A binder for this bacterial single-stranded DNA-binding protein has to deal with a surface of mixed chemistry. The site is made of strands and loops, where lysines and an arginine lie among glutamates and aromatic rings. Covering the rings brings a binder close to charged groups, which need either water or a suitable partner.

Our binder is a nanobody, and each mutant is made from the best design so far and compared with it. Nothing here is measured in a lab: the structures and the effect of every substitution are computed. Residues are numbered sequentially along each chain, without an antibody numbering scheme.

Target sequence: MNNCINLTGRLVEDPEIKKISERARVCNFTLASQRDRKGEDGKYTADFIECVLLNTFADKFVTYARKGDLIQVIGRLETTISKKSEYSRKYYKVHCDKWYLLNSASGSEPQLTEEEAEK

Starting nanobody: QVQLVESGGGLVQAGGSLRLSCAASGSISRILMFGWYRQAPGKQRDFLAVIYFDDMIAYADSVKGRFTISRDNAKNTAYLQMNSLKVEDTAVYYCAATFFSRDGKDYWGQGTQVTVSS

The predicted pose of the binder on its target:
């Protein structure tokens, strides 16, 4: 079944890798994806999108990406359920297959290509 | 490292009020939920209240109408306002948090004692 998410947003904080087992690593991160239009107060709003990268992709991401960087991700939208006692809450994550650094917040021009990110 | 620190416990007379605080620290990105629990001596830990990232709140039946959970995202802090306290509310109160970046792992505070005297 078709399930493809393609979005661009700014990384809200420096990414961190977490070892979840001897071989498995995860990087959970949040992108702030600005909406195309201003609200009635003249200010733009953003959607905060929860994303995850695994293993080698996570390793490469935490090496190159920093807070404020403009990031494009391509992946799948997957449901996650958080349960506490008898109560639960659904939320969604983008399980990323690909990521691209489009623009560095440190003032550098974008230099990271898909080929460089894959190494 | 993530740390949760509870405060605001103490001795109070029945019918009184207390406000507990739980401050989270340690380079935390986004909080999925805060929860409050309590444990009386010789009993199991009981769920009291939860507040989720989207401000959905749930309470245990035993505290509905008397306790109010809230949070301050700017301070990464949760609160538990406890009104109309009863002697049976005497317990060690714990906060817990789950973070989006932690795959549903719970973090716990050390607890704060609440004693309600008649």
């Amino acid at each position: 079944m078709n399930n493809c998410i393609n979005l661009t947003g700014r990384l809200v904080e420096d990414p961190e890798i977490k070892k979840i087992s001897e071989r498995a690593r995860v990087c959970n991160f949040t992108l702030a994806s600005q909406r195309d239009r201003k609200g009635e107060d003249g200010k733009y709003t953003a959607d905060f999108i929860e994303c995850v990268l695994l293993n080698t992709f996570a390793d490469k991401f935490v090496t190159y990406a920093r807070k404020g960087d403009l990031i494009q991700v391509i992946g799948r939208l997957e449901t996650t359920i958080s349960k506490k006692s008898e109560y639960s809450r659904k939320y969604y994550k983008v399980h990323c297959d690909k990521w691209y650094l489009l623009n560095s917040a440190s003032g550098s021009e974008p230099q990271l290509t898909e080929e460089e990110a894959e190494k | 490292q993530v740390q949760l620190v509870e405060s605001g416990g103490g001795l109070v007379q029945a019918g009184g009020s207390l406000r507990l605080s739980c401050a989270a620290s340690g380079s935390i990105s986004r909080i999925l939920m805060f929860g409050w629990y309590r444990q009386a001596p010789g009993k199991q830990r009981d769920f009291l209240a939860v507040i989720y990232f989207d401000d959905m709140i749930a309470y245990a039946d035993s505290v509905k109408g008397r306790f109010t959970i809230s949070r301050d995202n700017a301070k990464n802090t949760a609160y538990l306002q406890m009104n109309s306290l009863k002697v049976e509310d005497t317990a060690v109160y714990y906060c817990a948090a789950t973070f989006f970046s932690r795959d549903g792992k719970d973090y716990w505070g050390q607890g704060t004692q609440v004693t309600v005297s008649s």

We begin in CDR2 with Y52N, which is predicted to destabilize the complex greatly. The binder's Tyr52 rests against the target's Arg89, whereas the asparagine mutant has no reliable bound structure. An aromatic ring offers arginine a broad face to lie against, and a short amide is probably a poor replacement.

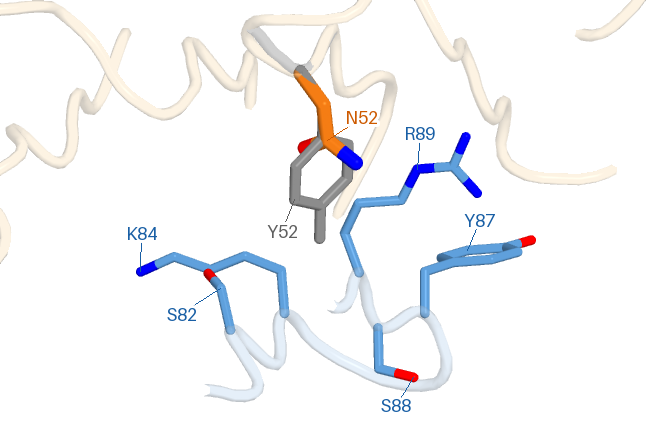
Y52N near the target's Ser82, Tyr87 and Arg89, with the old side chain in gray, the new one in orange and target residues in blue. The close-ups each come from a single predicted structure, whose polar contacts are dashed; a bond that most other predictions lack is treated as absent in the text.

Next door, F53I also brings a large predicted destabilization. The binder's Phe53 packs against the target's Tyr91, but with isoleucine the model cannot place the nanobody with confidence. Both side chains are hydrophobic, so the flat shape and reach of the ring seem to matter.

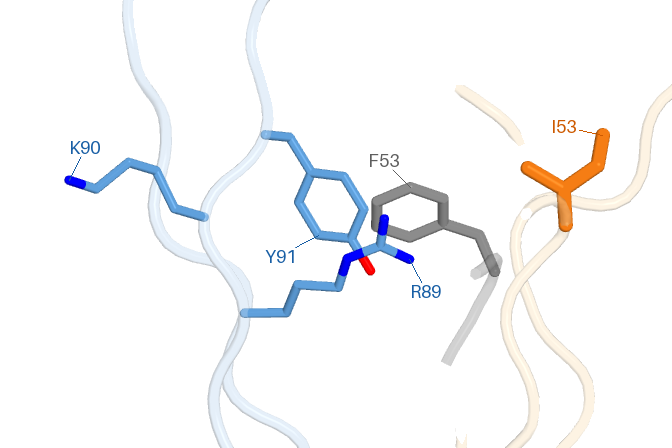
F53I beside the target's Arg89, Lys90 and Tyr91.

In CDR1, S29F is predicted to destabilize the complex severely. The binder's Ser29 only grazes the target's Glu13, and the mutant yields no dependable binding geometry. A light contact need not mean spare room: phenylalanine may crowd this spot, and it is a poor partner for a carboxylate.

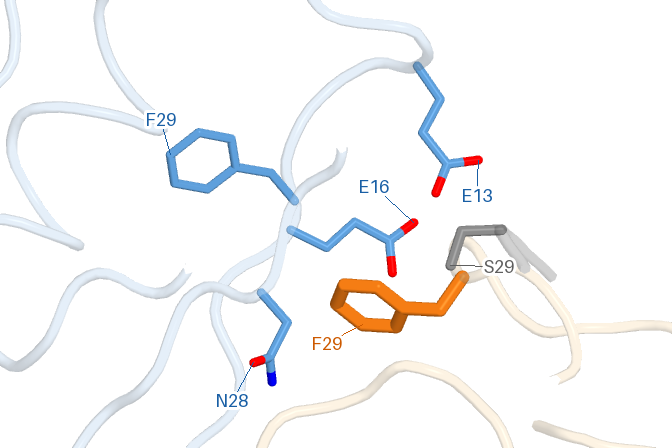
S29F with the target's Glu13, Glu16 and Asn28.

A large predicted loss of stability follows from D54S. Asp54, in the binder's CDR2, forms a salt bridge with the target's Arg89. Serine can hydrogen bond but has no charge to offer, which may be why no convincing complex emerges.

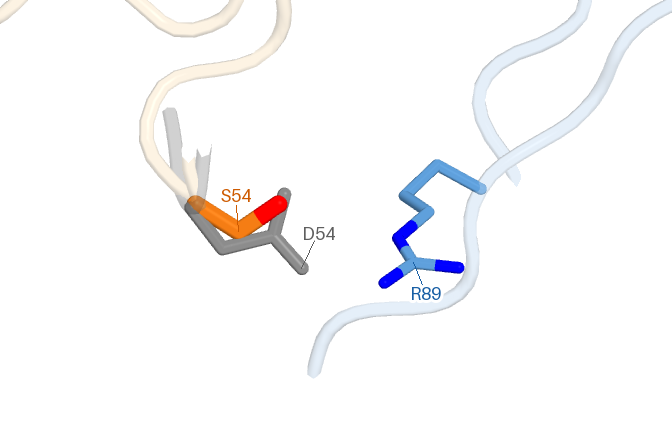
D54S next to the target's Arg89.

The CDR1 substitution L32F is predicted to leave the complex much less stable. The binder's Leu32 fits against the target's Ser82 and Tyr91, while the mutant's placement is uncertain. A larger, rigid ring presumably fits this space badly, even with a tyrosine nearby.

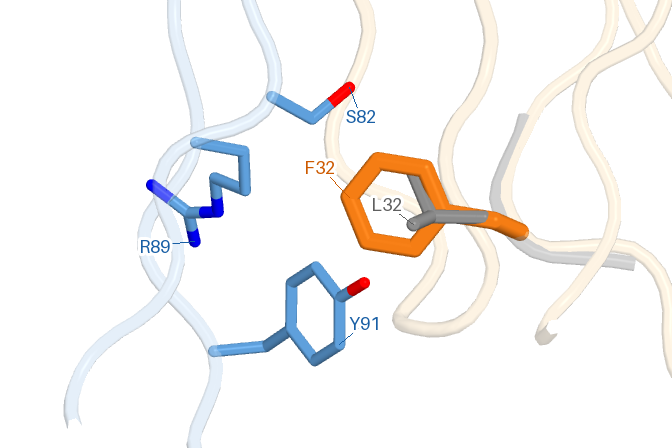
L32F among the target's Ser82, Arg89 and Tyr91.

Moving to CDR3, we find that T98Y strongly destabilizes the modelled complex. The binder's Thr98 makes only glancing contact with the target's Lys84. Tyrosine could in principle lie along a lysine chain, but no trustworthy arrangement is found. The added bulk is a possible cause, though the contacts do not settle it.

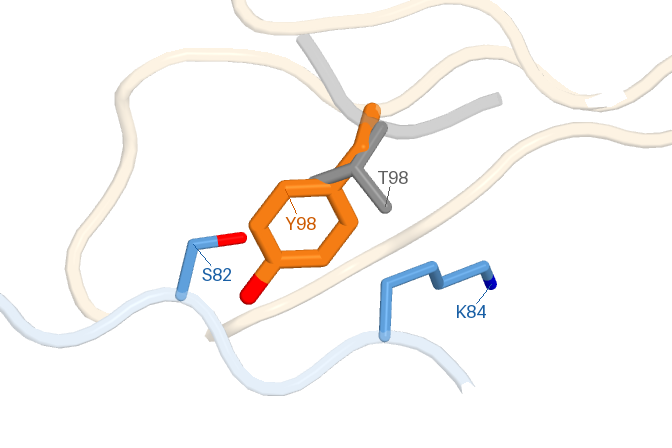
T98Y near the target's Ser82 and Lys84.

Reversing a CDR3 charge with D103R is predicted to destabilize the complex sharply. The binder's Asp103 pairs with the target's Lys93, and the arginine mutant has no well-defined way of binding. The likely reason is that a salt bridge gives way to a longer, positive side chain beside a positive surface.

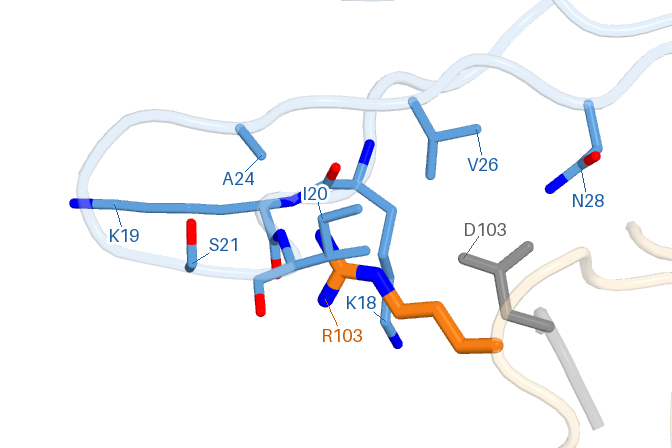
D103R with the target's Lys18, Ile20, Val26 and Asn28.

Back in CDR2, A58G is predicted to stabilize the complex greatly. The binder's Ala58 packs against the target's Tyr87, which glycine hardly touches, but new contacts appear elsewhere. The binder's Val50 now meets Tyr87, its Tyr52 hydrogen bonds to the backbone of the target's Ser82, and its Ser29 backbone bonds to the target's Glu13. Removing one methyl group seems to let the Tyr87 loop settle differently against the nanobody. This mutant becomes the best design so far, and Gly58 is carried forward.

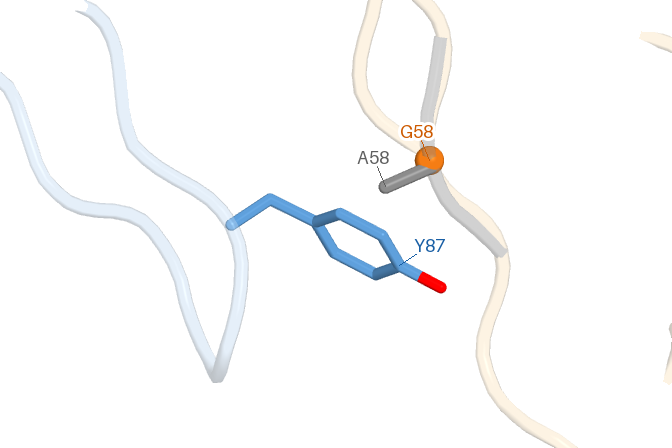
A58G beside the target's Tyr87.

On this new background, V50E causes a large predicted destabilization. Val50, in the binder's CDR2, lies against the target's Lys84 and Tyr87. Glutamate might seem a natural partner for the lysine, yet the mutant cannot be positioned reliably. Burying a carboxylate beside the ring probably costs more than any charge pairing returns.

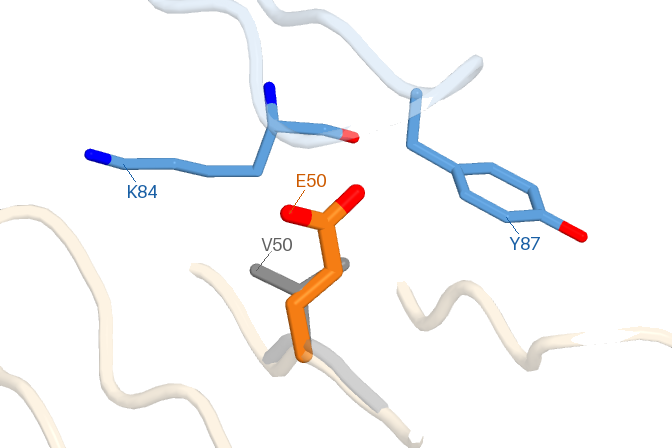
V50E with the target's Lys84 and Tyr87.

The CDR3 charge reversal R102D is predicted to stabilize the complex, by a clear margin. The binder's Arg102 forms salt bridges with the target's Glu13 and Glu16 and a hydrogen bond to the backbone of its Asp14. Aspartate gives these up and lies against the target's Lys18. The binder's Arg30 gains packing on the target's Thr30, while hydrogen bonds are lost from the binder's Tyr52 to the target's Lys84 and Tyr87 backbones, and from its Ser101 to the target's Glu13.

These contacts alone do not explain the gain. One plausible reading is that a negative charge better suits Lys18 and the generally basic site, although no new salt bridge appears. The best design so far now carries A58G+R102D.

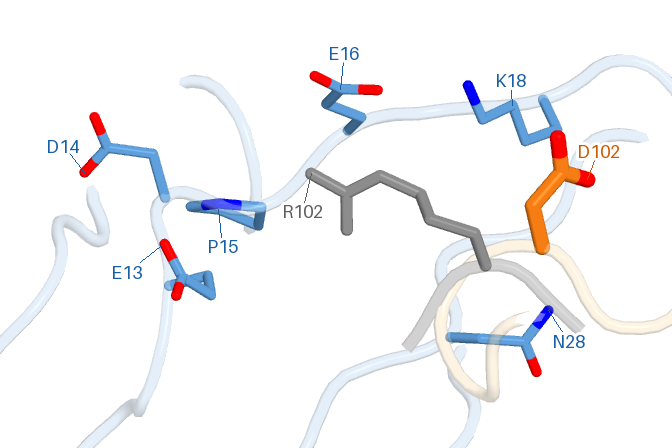
R102D among the target's Glu13, Asp14, Glu16 and Lys18.

With Y52H, the predicted complex is greatly destabilized. By now the binder's Tyr52 packs against the target's Ser82, Ser88 and Arg89 and hydrogen bonds to the Ser82 backbone. Histidine keeps Arg89 but trades the serines for Tyr87, touching it and bonding to its backbone. The binder's Phe53 and Asp54 also stop packing on Arg89, and its framework Phe47 leaves the target's Ser85. The smaller ring seems unable to span the loop as tyrosine does.

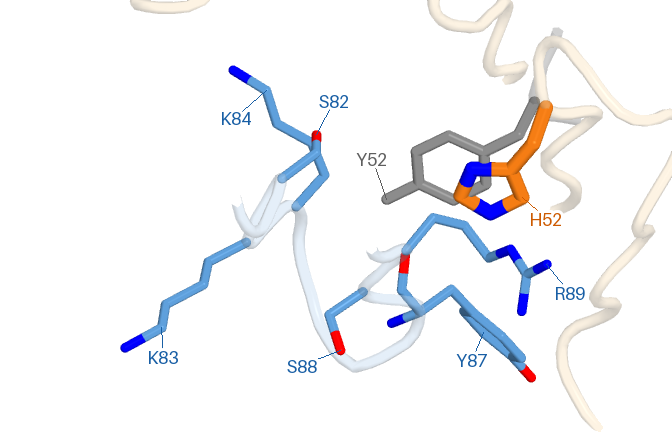
Y52H with the target's Ser82, Tyr87, Ser88 and Arg89.

F100R, in CDR3, is predicted to destabilize the complex heavily. The binder's Phe100 covers the target's Glu50 and Tyr91. Arginine could conceivably pair with that glutamate, but no credible bound structure results. The position appears to need the packing of a ring more than another positive charge.

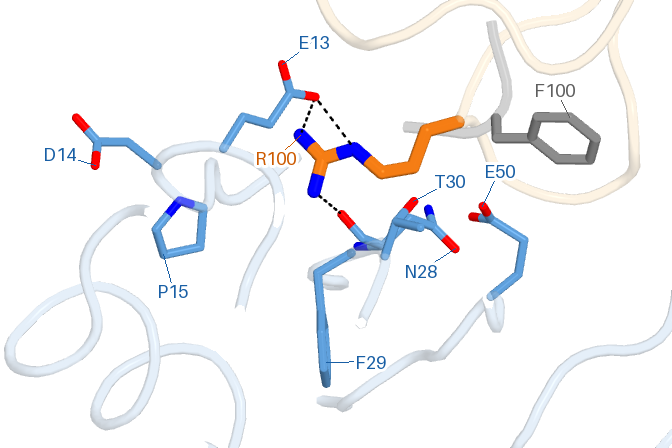
F100R near the target's Glu13, Asn28, Thr30 and Glu50.

G58Q produces a steep fall in predicted stability. Glutamine packs against the target's Tyr87, which the binder's Gly58 only brushes, and the binder's Thr98 gains a hydrogen bond to the target's Lys84. However, the binder's Tyr52 loses both its packing and its hydrogen bond at the target's Ser82, and its Arg30 comes away from the target's Thr30. A side chain here apparently gains local contact at the expense of the wider fit.

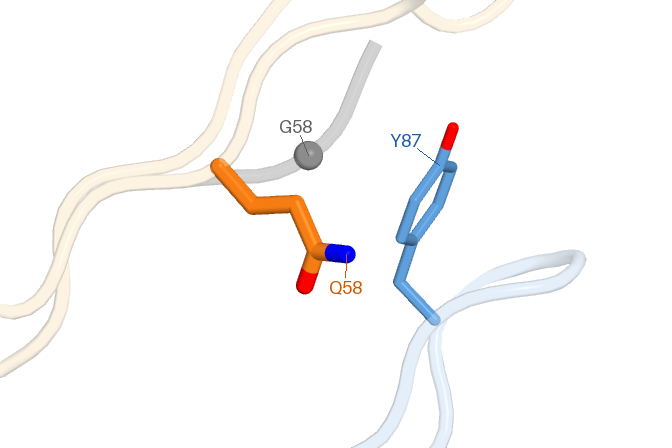
G58Q beside the target's Tyr87.

The CDR2 substitution M56F is predicted to leave stability essentially unchanged. The binder's Met56 lies on the target's Arg89, and phenylalanine keeps that contact while also reaching the target's Tyr87. The binder's Tyr52 gains a hydrogen bond to the target's Ser82, but its Phe53 and Asp54 lose their packing on Arg89. Gains and losses may simply cancel, and Met56 is retained.

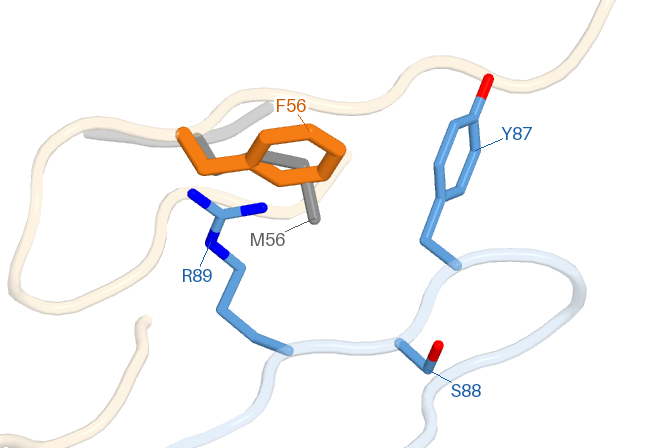
M56F with the target's Tyr87, Ser88 and Arg89.

Repeated on the A58G+R102D background, Y52N is again predicted to destabilize the complex greatly. This time there is a structure to inspect. Asparagine still touches the target's Arg89, but loses tyrosine's contacts with Ser82 and Ser88, including the backbone hydrogen bond. As with histidine, the binder's Phe47 stops packing on the target's Ser85, and its Phe53 and Asp54 on Arg89. New packing between the binder's Asp106 and the target's Lys84 does not compensate. Both replacements suggest that tyrosine's reach to Ser82 matters.

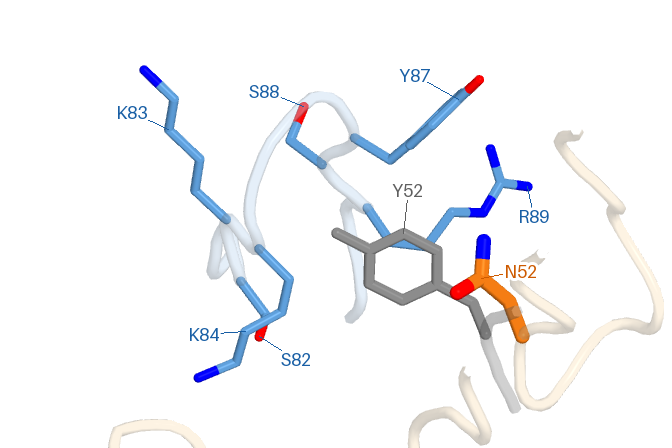
Y52N near the target's Ser82, Lys84, Ser88 and Arg89.

Restoring alanine with G58A markedly destabilizes the modelled complex. The methyl group packs against the target's Tyr87 more fully than glycine does, but the binder's Tyr52 loses its hold on the target's Ser82, and its Arg30 on the target's Thr30. Glutamine causes the same losses, which suggests that even the smallest added bulk disturbs the fit.

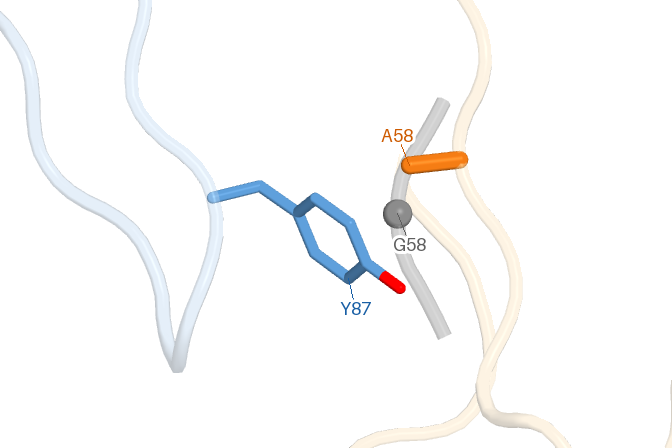
G58A next to the target's Tyr87.

In CDR1, R30K is predicted to destabilize the complex by a wide margin. The binder's Arg30 packs against the target's Thr30 and Phe48 and forms a salt bridge with its Glu50. Lysine preserves the charge, yet the model finds no secure placement for the mutant. Arginine's flat guanidinium group can pack and donate several hydrogen bonds at once, and lysine probably cannot do both jobs here.

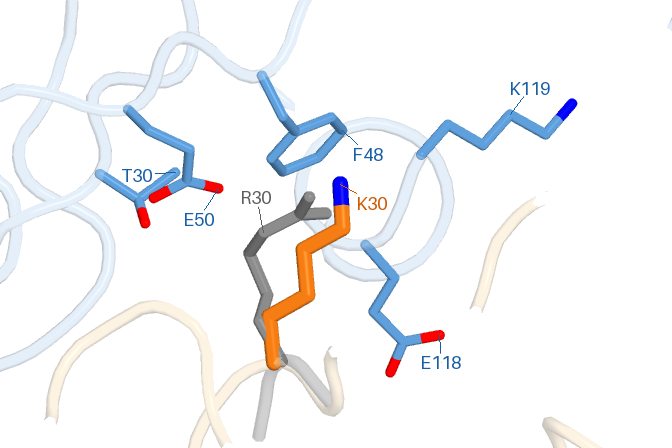
R30K with the target's Thr30, Phe48 and Glu50.

The best design overall is A58G+R102D. It is predicted to form a much more stable complex than the starting nanobody, although its modelled interface is only moderately certain.

Final nanobody: QVQLVESGGGLVQAGGSLRLSCAASGSISRILMFGWYRQAPGKQRDFLAVIYFDDMIGYADSVKGRFTISRDNAKNTAYLQMNSLKVEDTAVYYCAATFFSDDGKDYWGQGTQVTVSS

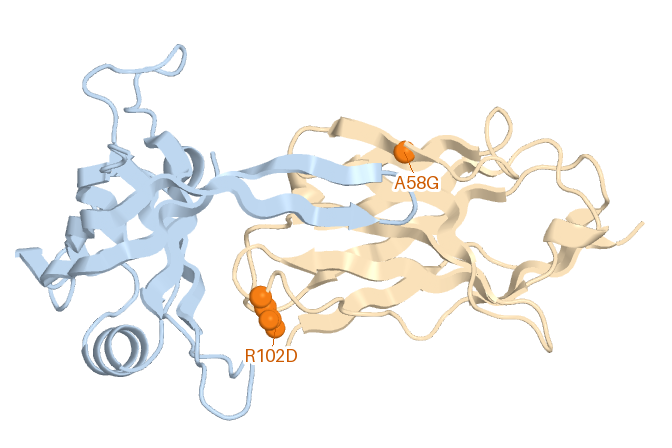
The whole final complex, with the target in pale blue, the binder in pale orange and the substituted positions, A58G+R102D, as orange spheres.

What does this target want from a binder? The predictions favor a close fit around its stretch from Ser82 to Tyr91. On the binder, that means tyrosine at 52 to span Ser82 and Arg89, phenylalanines at 53 and 100 and leucine at 32 against Tyr91, and a small nonpolar valine at 50 beside Tyr87. Glycine at 58 appears to leave that tyrosine room, while position 56 accepts methionine or phenylalanine.

Around this core, the predictions favor aspartates on the binder facing the target's positive charges: 54 at Arg89, 103 at Lys93 and 102 near Lys18. Asp106 also pairs with the target's Lys84, but is untested. The positive charge to keep is the binder's Arg30, where the target's Glu50 and Phe48 appear to call for arginine specifically.

The predictions argue against bulky rings at binder positions 29, 32 and 98, smaller residues at 52 and 53, and added bulk at 58. They also disfavor arginine at 100, 102 or 103, and glutamate at 50, even where an opposite charge lies nearby.